# Reading the interface of a minibinder against a ToxN/AbiQ family toxin

The target was a type III toxin-antitoxin system toxin of the ToxN/AbiQ family, from Bacillota, and the starting design was a helical minibinder of 88 residues.

Target sequence: MNLPQNDYQILRLTEHFYNAYPDPPYREVLKKNQRAYNCLLFQTHYDFFICIPYRTEIHHPYAFHFSKTKRSKAHKSGLDYSKIIIITKTNYLDSTDAIVDKDEYNETMINLERIKKDALYYVEEYMECMNGKRKLHKKMFDRKYGFSTLQYFHKELGIEGLKQT

Starting design: MTLEEVAERLAELVKEDDVDIREFFRLLRRGARLVKRDPEEAERLIRENKNPVVVFQLKEVVAVAKGRDNAWDFYVLGKKLEKEMRAR

Predicted structure:
């Protein structure tokens, strides 16, 4: 029996996705259609992909910041949890792997378990705030989630019609 | 639902332009449970079923029963095979 090798894929999102989430009103969705996402499938509880964008110029703490890559020193590169996309439709994921810089790929793979844990925590904390299981002070919630893309995926997250407080 | 019916439903799903990931994965898990209950039936179906797309889905369900969890890979390969069979 082979051990599971990946519960993730590094993919692009399709034109079908971007057509479904135009700006306006989906202002926080990153709009570069060749952008790579680390797409994590969480099978036991949610049956959706948590897709985390690779980007530069991440100037907030809600991310996995690369520290050992060429771009991390000059460009604050990483995986941005605040721009997570939640996917339940196969038509929104490109069928071919995306290309990322080798050093960013390597740092992602070395830290993959931490990235999975932290990404899941970011999403689950948001869901718990929405369903009343957790309460963050309003200022903290607004700072952490006020510019998050998670506000656009309430249906996929099973929290449609809910809000904190 | 029987293991064969699970595999047939998976084979039908990959014909669609878009698939709900949740439905596809739930069927894979159900099939994997059925394989664990009766692995000899799974082997028989793989040998005897004449539809190559259904046989592929049976093999993928057996792989899930053995611990594979690459649901996206299963979907992509199954869809590719279905397209190849239609094109013949």
């Amino acid at each position: 029996m082979n051990l599971p090798q990946n519960d993730y894929q590094i993919l692009r999102l399709t034109e079908h996705f971007y057509n479904a989430y135009p700006d306006p009103p989906y202002r926080e969705v990153l709009k570069k259609n060749q952008r790579a996402y680390n797409c994590l499938l969480f099978q036991t509880h949610y049956d959706f992909f948590i897709c985390i964008p690779y980007r530069t110029e991440i100037h907030h703490p809600y991310a996995f910041h690369f520290s050992k890559t060429k771009r991390s020193k000059a460009h604050k590169s990483g995986l941005d949890y605040s721009k997570i996309i939640i996917i339940t439709k196969t038509n929104y994921l490109d069928s071919t792997d995306a290309i990322v810089d080798k050093d960013e790929y390597n740092e992602t793979m070395i830290n993959l378990e931490r990235i999975k844990k932290d990404a899941l925590y970011y999403v689950e904390e948001y869901m718990e705030c929405m369903n009343g299981k957790r309460k963050l002070h309003k200022k903290m919630f607004d700072r952490k989630y006020g510019f998050s893309t998670l506000q656009y995926f309430h249906k996929e997250l099973g929290i449609e019609g809910l809000k904190q407080t | 639902m029987t293991l064969e019916e699970v595999a047939e439903r998976l084979a039908e799903l990959v014909k669609e332009d878009d698939v709900d990931i949740r439905e596809f994965f739930r069927l894979l898990r159900r099939g994997a449970r059925l394989v664990k209950r009766d692995p000899e039936e799974a082997e028989r179906l793989i040998r005897e079923n004449k539809n190559p797309v259904v046989v592929f889905q049976l093999k993928e369900v057996v792989a899930v029963a053995k611990g594979r969890d690459n649901a996206w890979d299963f979907y992509v390969l199954g869809k590719k095979l279905e397209k190849e069979m239609r094109a013949r």

Every structure and effect on binding described here was computed rather than measured in a laboratory.

The binder's D18, V19 and I21 lay along target residues 87 to 91, held partly by backbone hydrogen bonds. On binder helix 2, R22, F25 and R29 gathered around target D47. On helix 5, W72 rested against target Q9, L11, F49, T90 and L93, while Y75 also reached target T90. Each variant was built on the best design so far, called the current lead, and compared with it. All mutations were in the binder.

## N70Y

Binder N70, in a loop, hydrogen-bonded to the backbone of target N6. There was reason to expect that N70Y made binding neither stronger nor weaker, and it was not kept. The tyrosine lay against target D7 and L41, so new packing may have offset the lost bond.

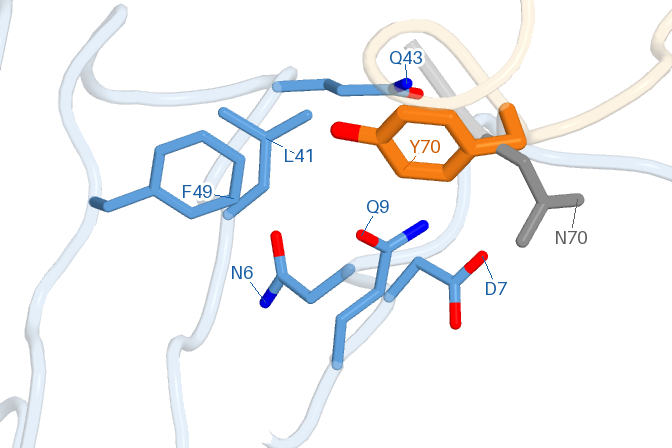
N70Y near target N6, D7 and L41, with the old side chain in gray, the new one in orange and target residues in blue. Only one of the repeated predictions is pictured each time, with dashes for its possible hydrogen bonds; the text goes by what most predictions agree on, which may be fewer bonds.

## D20E/R22M/D73A

Binder loop residue D20 grazed target T88, R22 leaned on target D47 and T88, and D73 on helix 5 hydrogen-bonded to target Q9. The predicted grip of this variant loosened, and it was dropped. It could not be placed reliably on the target. Removing a positive charge beside target D47 may have hurt, although R22M was not tested alone.

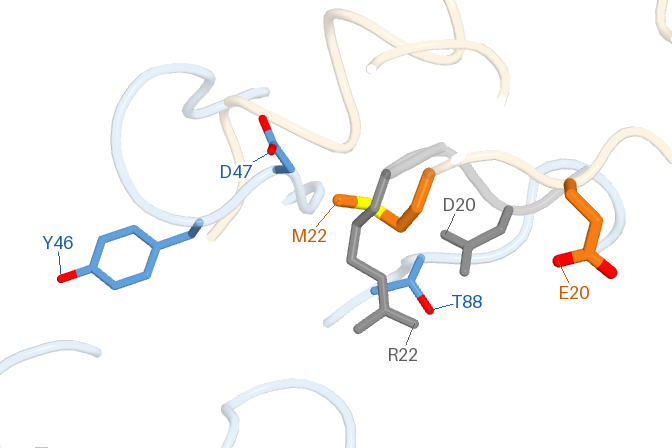
R22M and D20E laid onto the current lead's pose, near target Y46, D47 and T88.

## K66V

Binder K66, on helix 4, had no steady contact with the target. Should K66V be made, recognition was expected to deteriorate, so lysine stayed. No dependable binding position emerged, and the contacts did not explain the loss. Valine's poor fit to helices was one possible cause.

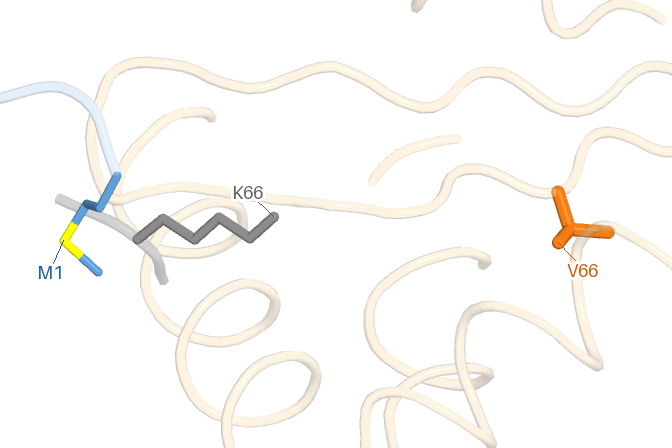
K66V laid onto the current lead's pose, with target M1.

## F25V

Binder F25, on helix 2, touched only target D47. F25V improved predicted binding, and this variant became the current lead. Valine reached target L41 and F42 as well as D47, and binder L28 and R29 settled against target F42. Binder R29 lost its salt bridge to target D47 but gained a hydrogen bond to the backbone of target Y46. The smaller side chain probably let the helix sit closer to this hydrophobic patch.

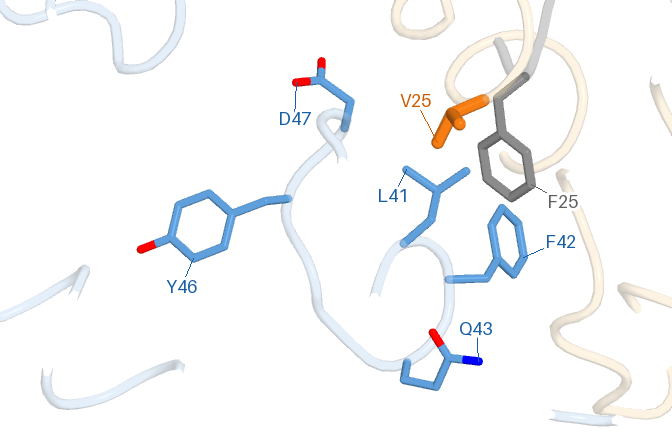
F25V with target L41, F42, Y46 and D47.

## V25I/L28F/N70E

Binder V25 touched target L41, F42 and D47, L28 met target F42, and N70 engaged target N6 and D7. If these mutations were introduced, binding was predicted to weaken greatly, and they were discarded. The variant's placement was uncertain. Larger side chains may have crowded helix 2, or glutamate may have repelled target D7.

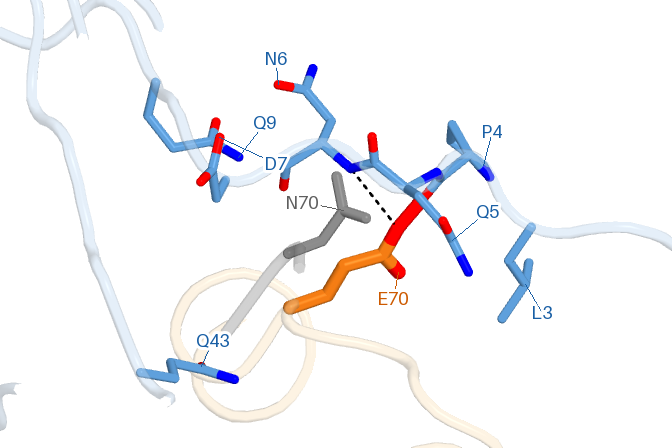
N70E with target N6, D7, Q9 and Q43.

## Y75A

Binder Y75 both hydrogen-bonded to target T90 and rested against it. There was reason to expect that Y75A made binding far weaker, so tyrosine stayed. No reliable bound arrangement remained. Alanine has neither ring nor hydroxyl, and this single mutation suggested that one or both helped anchor helix 5.

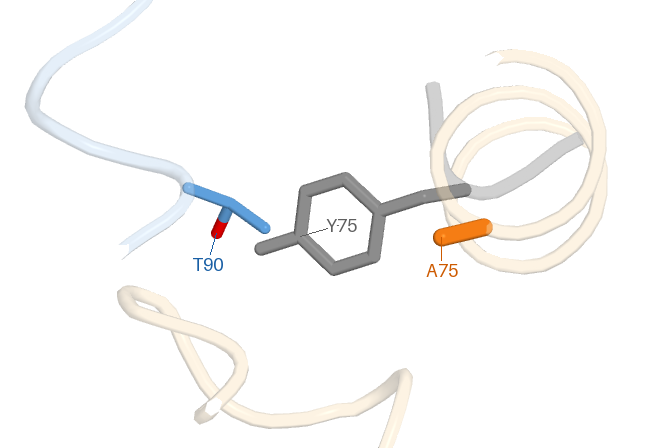
Y75A beside target T90.

## D20L/R29W/A71L

Binder D20 brushed target T88, and A71 on helix 5 touched target L41 and F42. Binder R29 lay on target F42 and hydrogen-bonded to the backbone of target T44, H45 and Y46. The modelled grip loosened sharply, and the variant was set aside without a trustworthy position on the target. Tryptophan could hardly reproduce arginine's spread of hydrogen bonds, though either leucine may also have contributed.

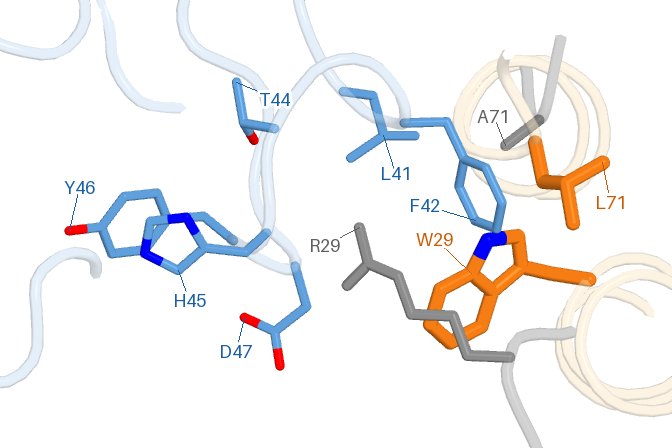
R29W and A71L laid onto the current lead's pose, near target L41, F42, T44, H45 and Y46.

## D69G/D73Q

Binder loop residue D69 touched target F42 and Q43 and sat near the like charge of target D7. Binder D73 now rested on target P4. Should both mutations be made, recognition was expected to improve, and the variant became the current lead.

Glycine only skimmed target F42, and glutamine met target Y8. Binder R29 left target F42, and binder F56 left target M1 and L3. Less repulsion near target D7 was a plausible reason for the gain, but neither mutation was isolated.

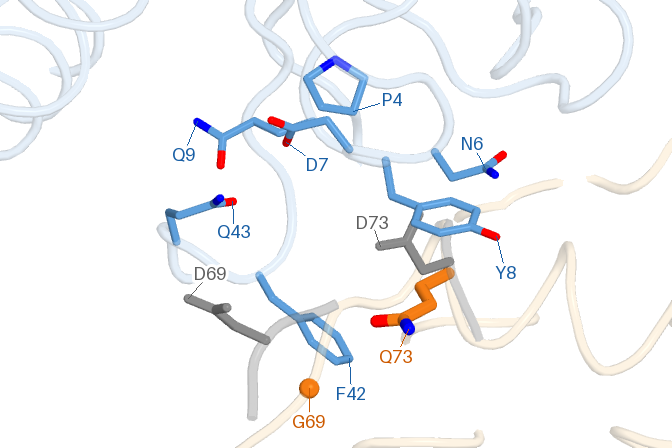
D69G and D73Q with target P4, D7, Y8, F42 and Q43.

## R22Y/F74V

Binder R22 lay against target D47 and T88, and F74 on helix 5 against target F42. R22Y/F74V greatly weakened predicted binding and was not kept. The complex was too uncertain to read new contacts from. Losing arginine's charge, phenylalanine's broad hydrophobic surface, or both could have been responsible.

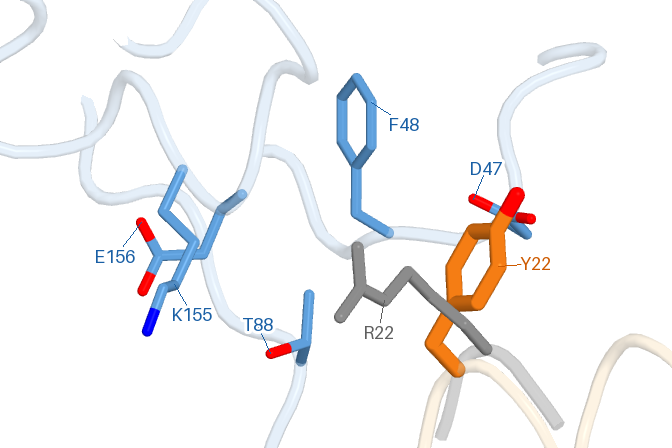
R22Y laid onto the current lead's pose, near target D47, F48 and T88.

## D18N/N49E/A71M

Binder loop residue D18 formed a salt bridge with target K89 and hydrogen-bonded to the backbone of target T90 and N91. Binder N49, in another loop, made no lasting contact, and A71 touched target L41 and F42. If all three mutations were introduced, binding was predicted to improve, and this became the current lead.

Asparagine kept the backbone bonds without the salt bridge, and glutamate found no steady partner. Methionine lay against target L41 and F49, while binder I21 gained contact with target I87 and K89. Better hydrophobic packing may have helped, but no single mutation could be credited.

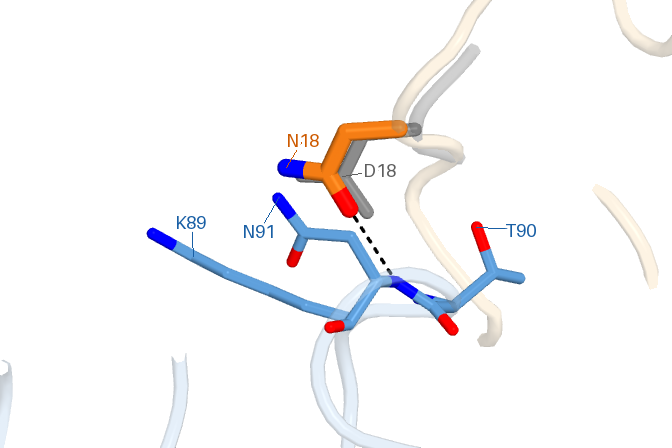
D18N with target K89, T90 and N91.

## R29M/M71R/W72R

Binder R29 hydrogen-bonded to the backbone of target Y46, M71 touched target L41 and F49, and W72 covered target Q9, L11, F49, T90, L93 and S95. There was reason to expect far weaker binding from this variant, and it was rejected. It had no convincing placement. Two arginines probably suited the largely hydrophobic surface poorly, and methionine could not replace the hydrogen bond of binder R29.

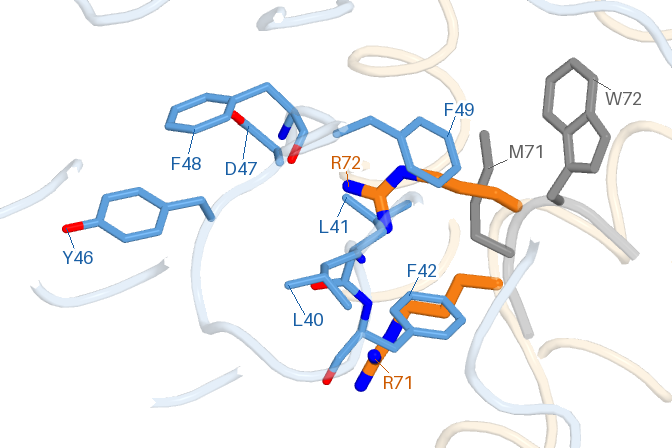
W72R and M71R laid onto the current lead's pose, near target L41, F42 and F49.

## N18D/M71A

Binder N18 bonded to the backbone of target T90 and N91, and M71 met target L41 and F49. With both returned to their starting residues, the predicted grip neither tightened nor loosened, and the current lead stood.

The salt bridge to target K89 returned, and binder A71, V25, R29 and V64 touched target F42. Binder V19 lost packing against target T90, as did binder I21 against target I87 and K89. These gains and losses apparently balanced.

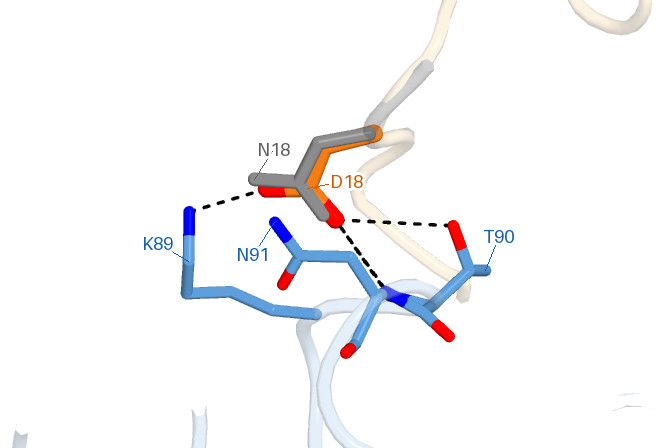
N18D beside target K89, T90 and N91.

## E60V/M71A

Binder E60, on helix 4, had no steady target partner, while M71 lay against target L41 and F49. Should this pair be made, recognition was expected to deteriorate, so it was dropped.

Valine also found no steady partner. Alanine touched target L41 and F42 and bonded through its backbone to target D7, and binder V25 regained target F42. These contacts did not explain the decline. Since M71A had been tolerated alongside N18D, an indirect effect of valine on the helix seemed possible.

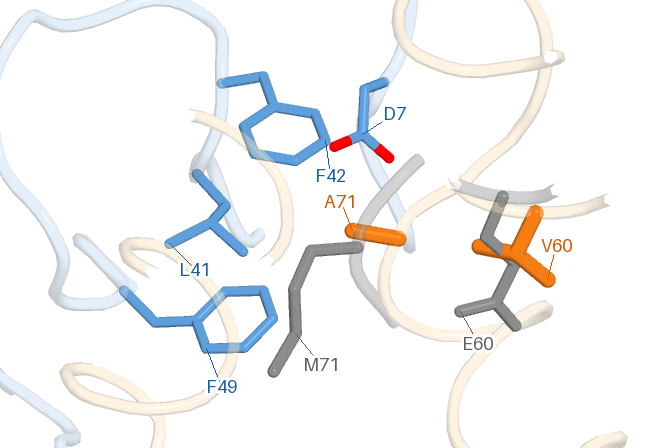
M71A and E60V with target D7, L41, F42 and F49.

## N18Q/I21N/W72L

Binder N18 bonded to target T90 and N91, I21 nestled against target F49 and residues 87 to 90, and W72 spanned the patch around target L11, F49 and L93. N18Q/I21N/W72L severely weakened predicted binding and was discarded. No credible complex emerged. A polar residue at 21 and a smaller one at 72 probably stripped away hydrophobic packing, although their shares were unknown.

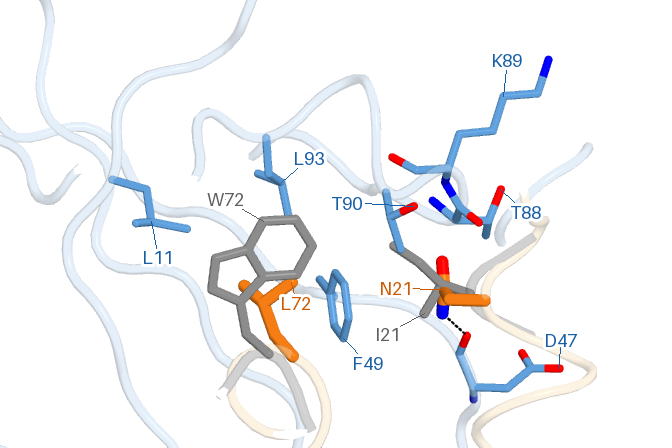
I21N and W72L with target L11, F49, T88, T90 and L93.

## N18D

Binder N18 touched target N91 and hydrogen-bonded to its backbone and that of target T90. If N18D alone was introduced, binding was predicted to stay about the same, so asparagine remained.

Aspartate kept those bonds, restored the salt bridge to target K89 and added a hydrogen bond to target T90. The cost of pulling water away from a charge may have cancelled the benefit. Together with N18D/M71A, this suggested that neither binder N18 nor M71 was essential to the earlier gain.

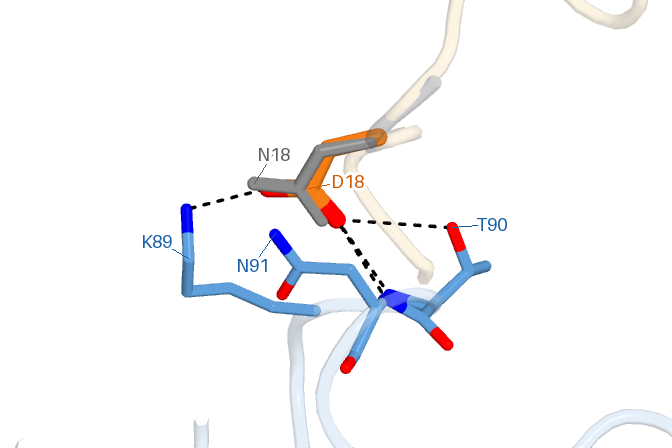
N18D with target K89, T90 and N91.

## V25Y

Binder V25 sat against target L41 and D47. There was reason to expect that V25Y made binding much weaker, and valine was retained. Tyrosine touched only target L41, and binder M71 lost target F49, although binder R29 regained its salt bridge with target D47 and binder V76 reached target S95. As with phenylalanine, a large ring here probably kept the binder from seating well.

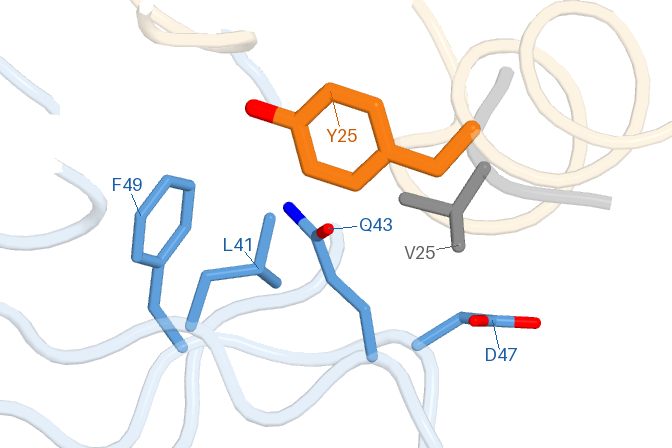
V25Y with target L41, Q43, D47 and F49.

## The best design and what this target wants

The best design carried D18N/F25V/N49E/D69G/A71M/D73Q and was predicted to bind far better than the start, with a confidently modelled interface.

Final sequence: MTLEEVAERLAELVKEDNVDIREFVRLLRRGARLVKRDPEEAERLIREEKNPVVVFQLKEVVAVAKGRGNMWQFYVLGKKLEKEMRAR

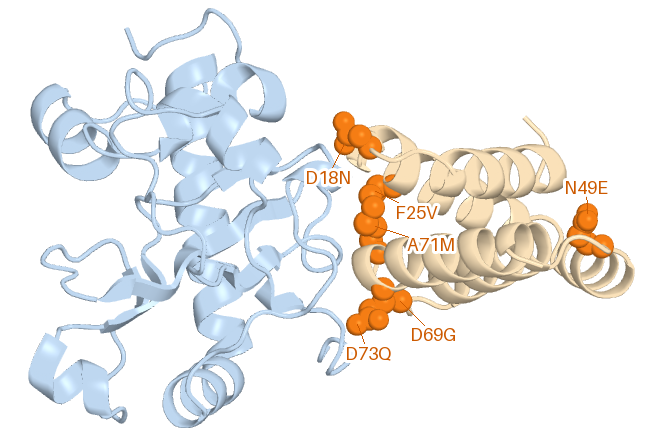
The whole final complex, with the target in pale blue, the binder in pale orange and side chains that differ from the start as orange spheres.

The predictions favored a binder that followed the target backbone from T88 to N91 with hydrogen bonds and covered the hydrophobic surface around target F49. Binder V19, I21, W72 and Y75 did much of this work, though only Y75 was tested alone. Binder position 25 favored compact valine, while arginines at 22, 26 and 29 lined the region around target Y46 and D47, with R26 supplying a salt bridge.

Other binder positions were more forgiving: 18 accepted asparagine or aspartate, 70 asparagine or tyrosine, and 71 apparently methionine or alanine. Neutral residues at 69 and 73 were favored as a pair over aspartates.

The predictions argued directly against aromatic bulk at binder position 25, alanine at 75 and valine at 66. Less directly, through combined mutations, they argued against replacing R22 or R29, making position 21 polar, shrinking W72 or F74, putting charge at 71 and 72, and placing acidic side chains near target D7.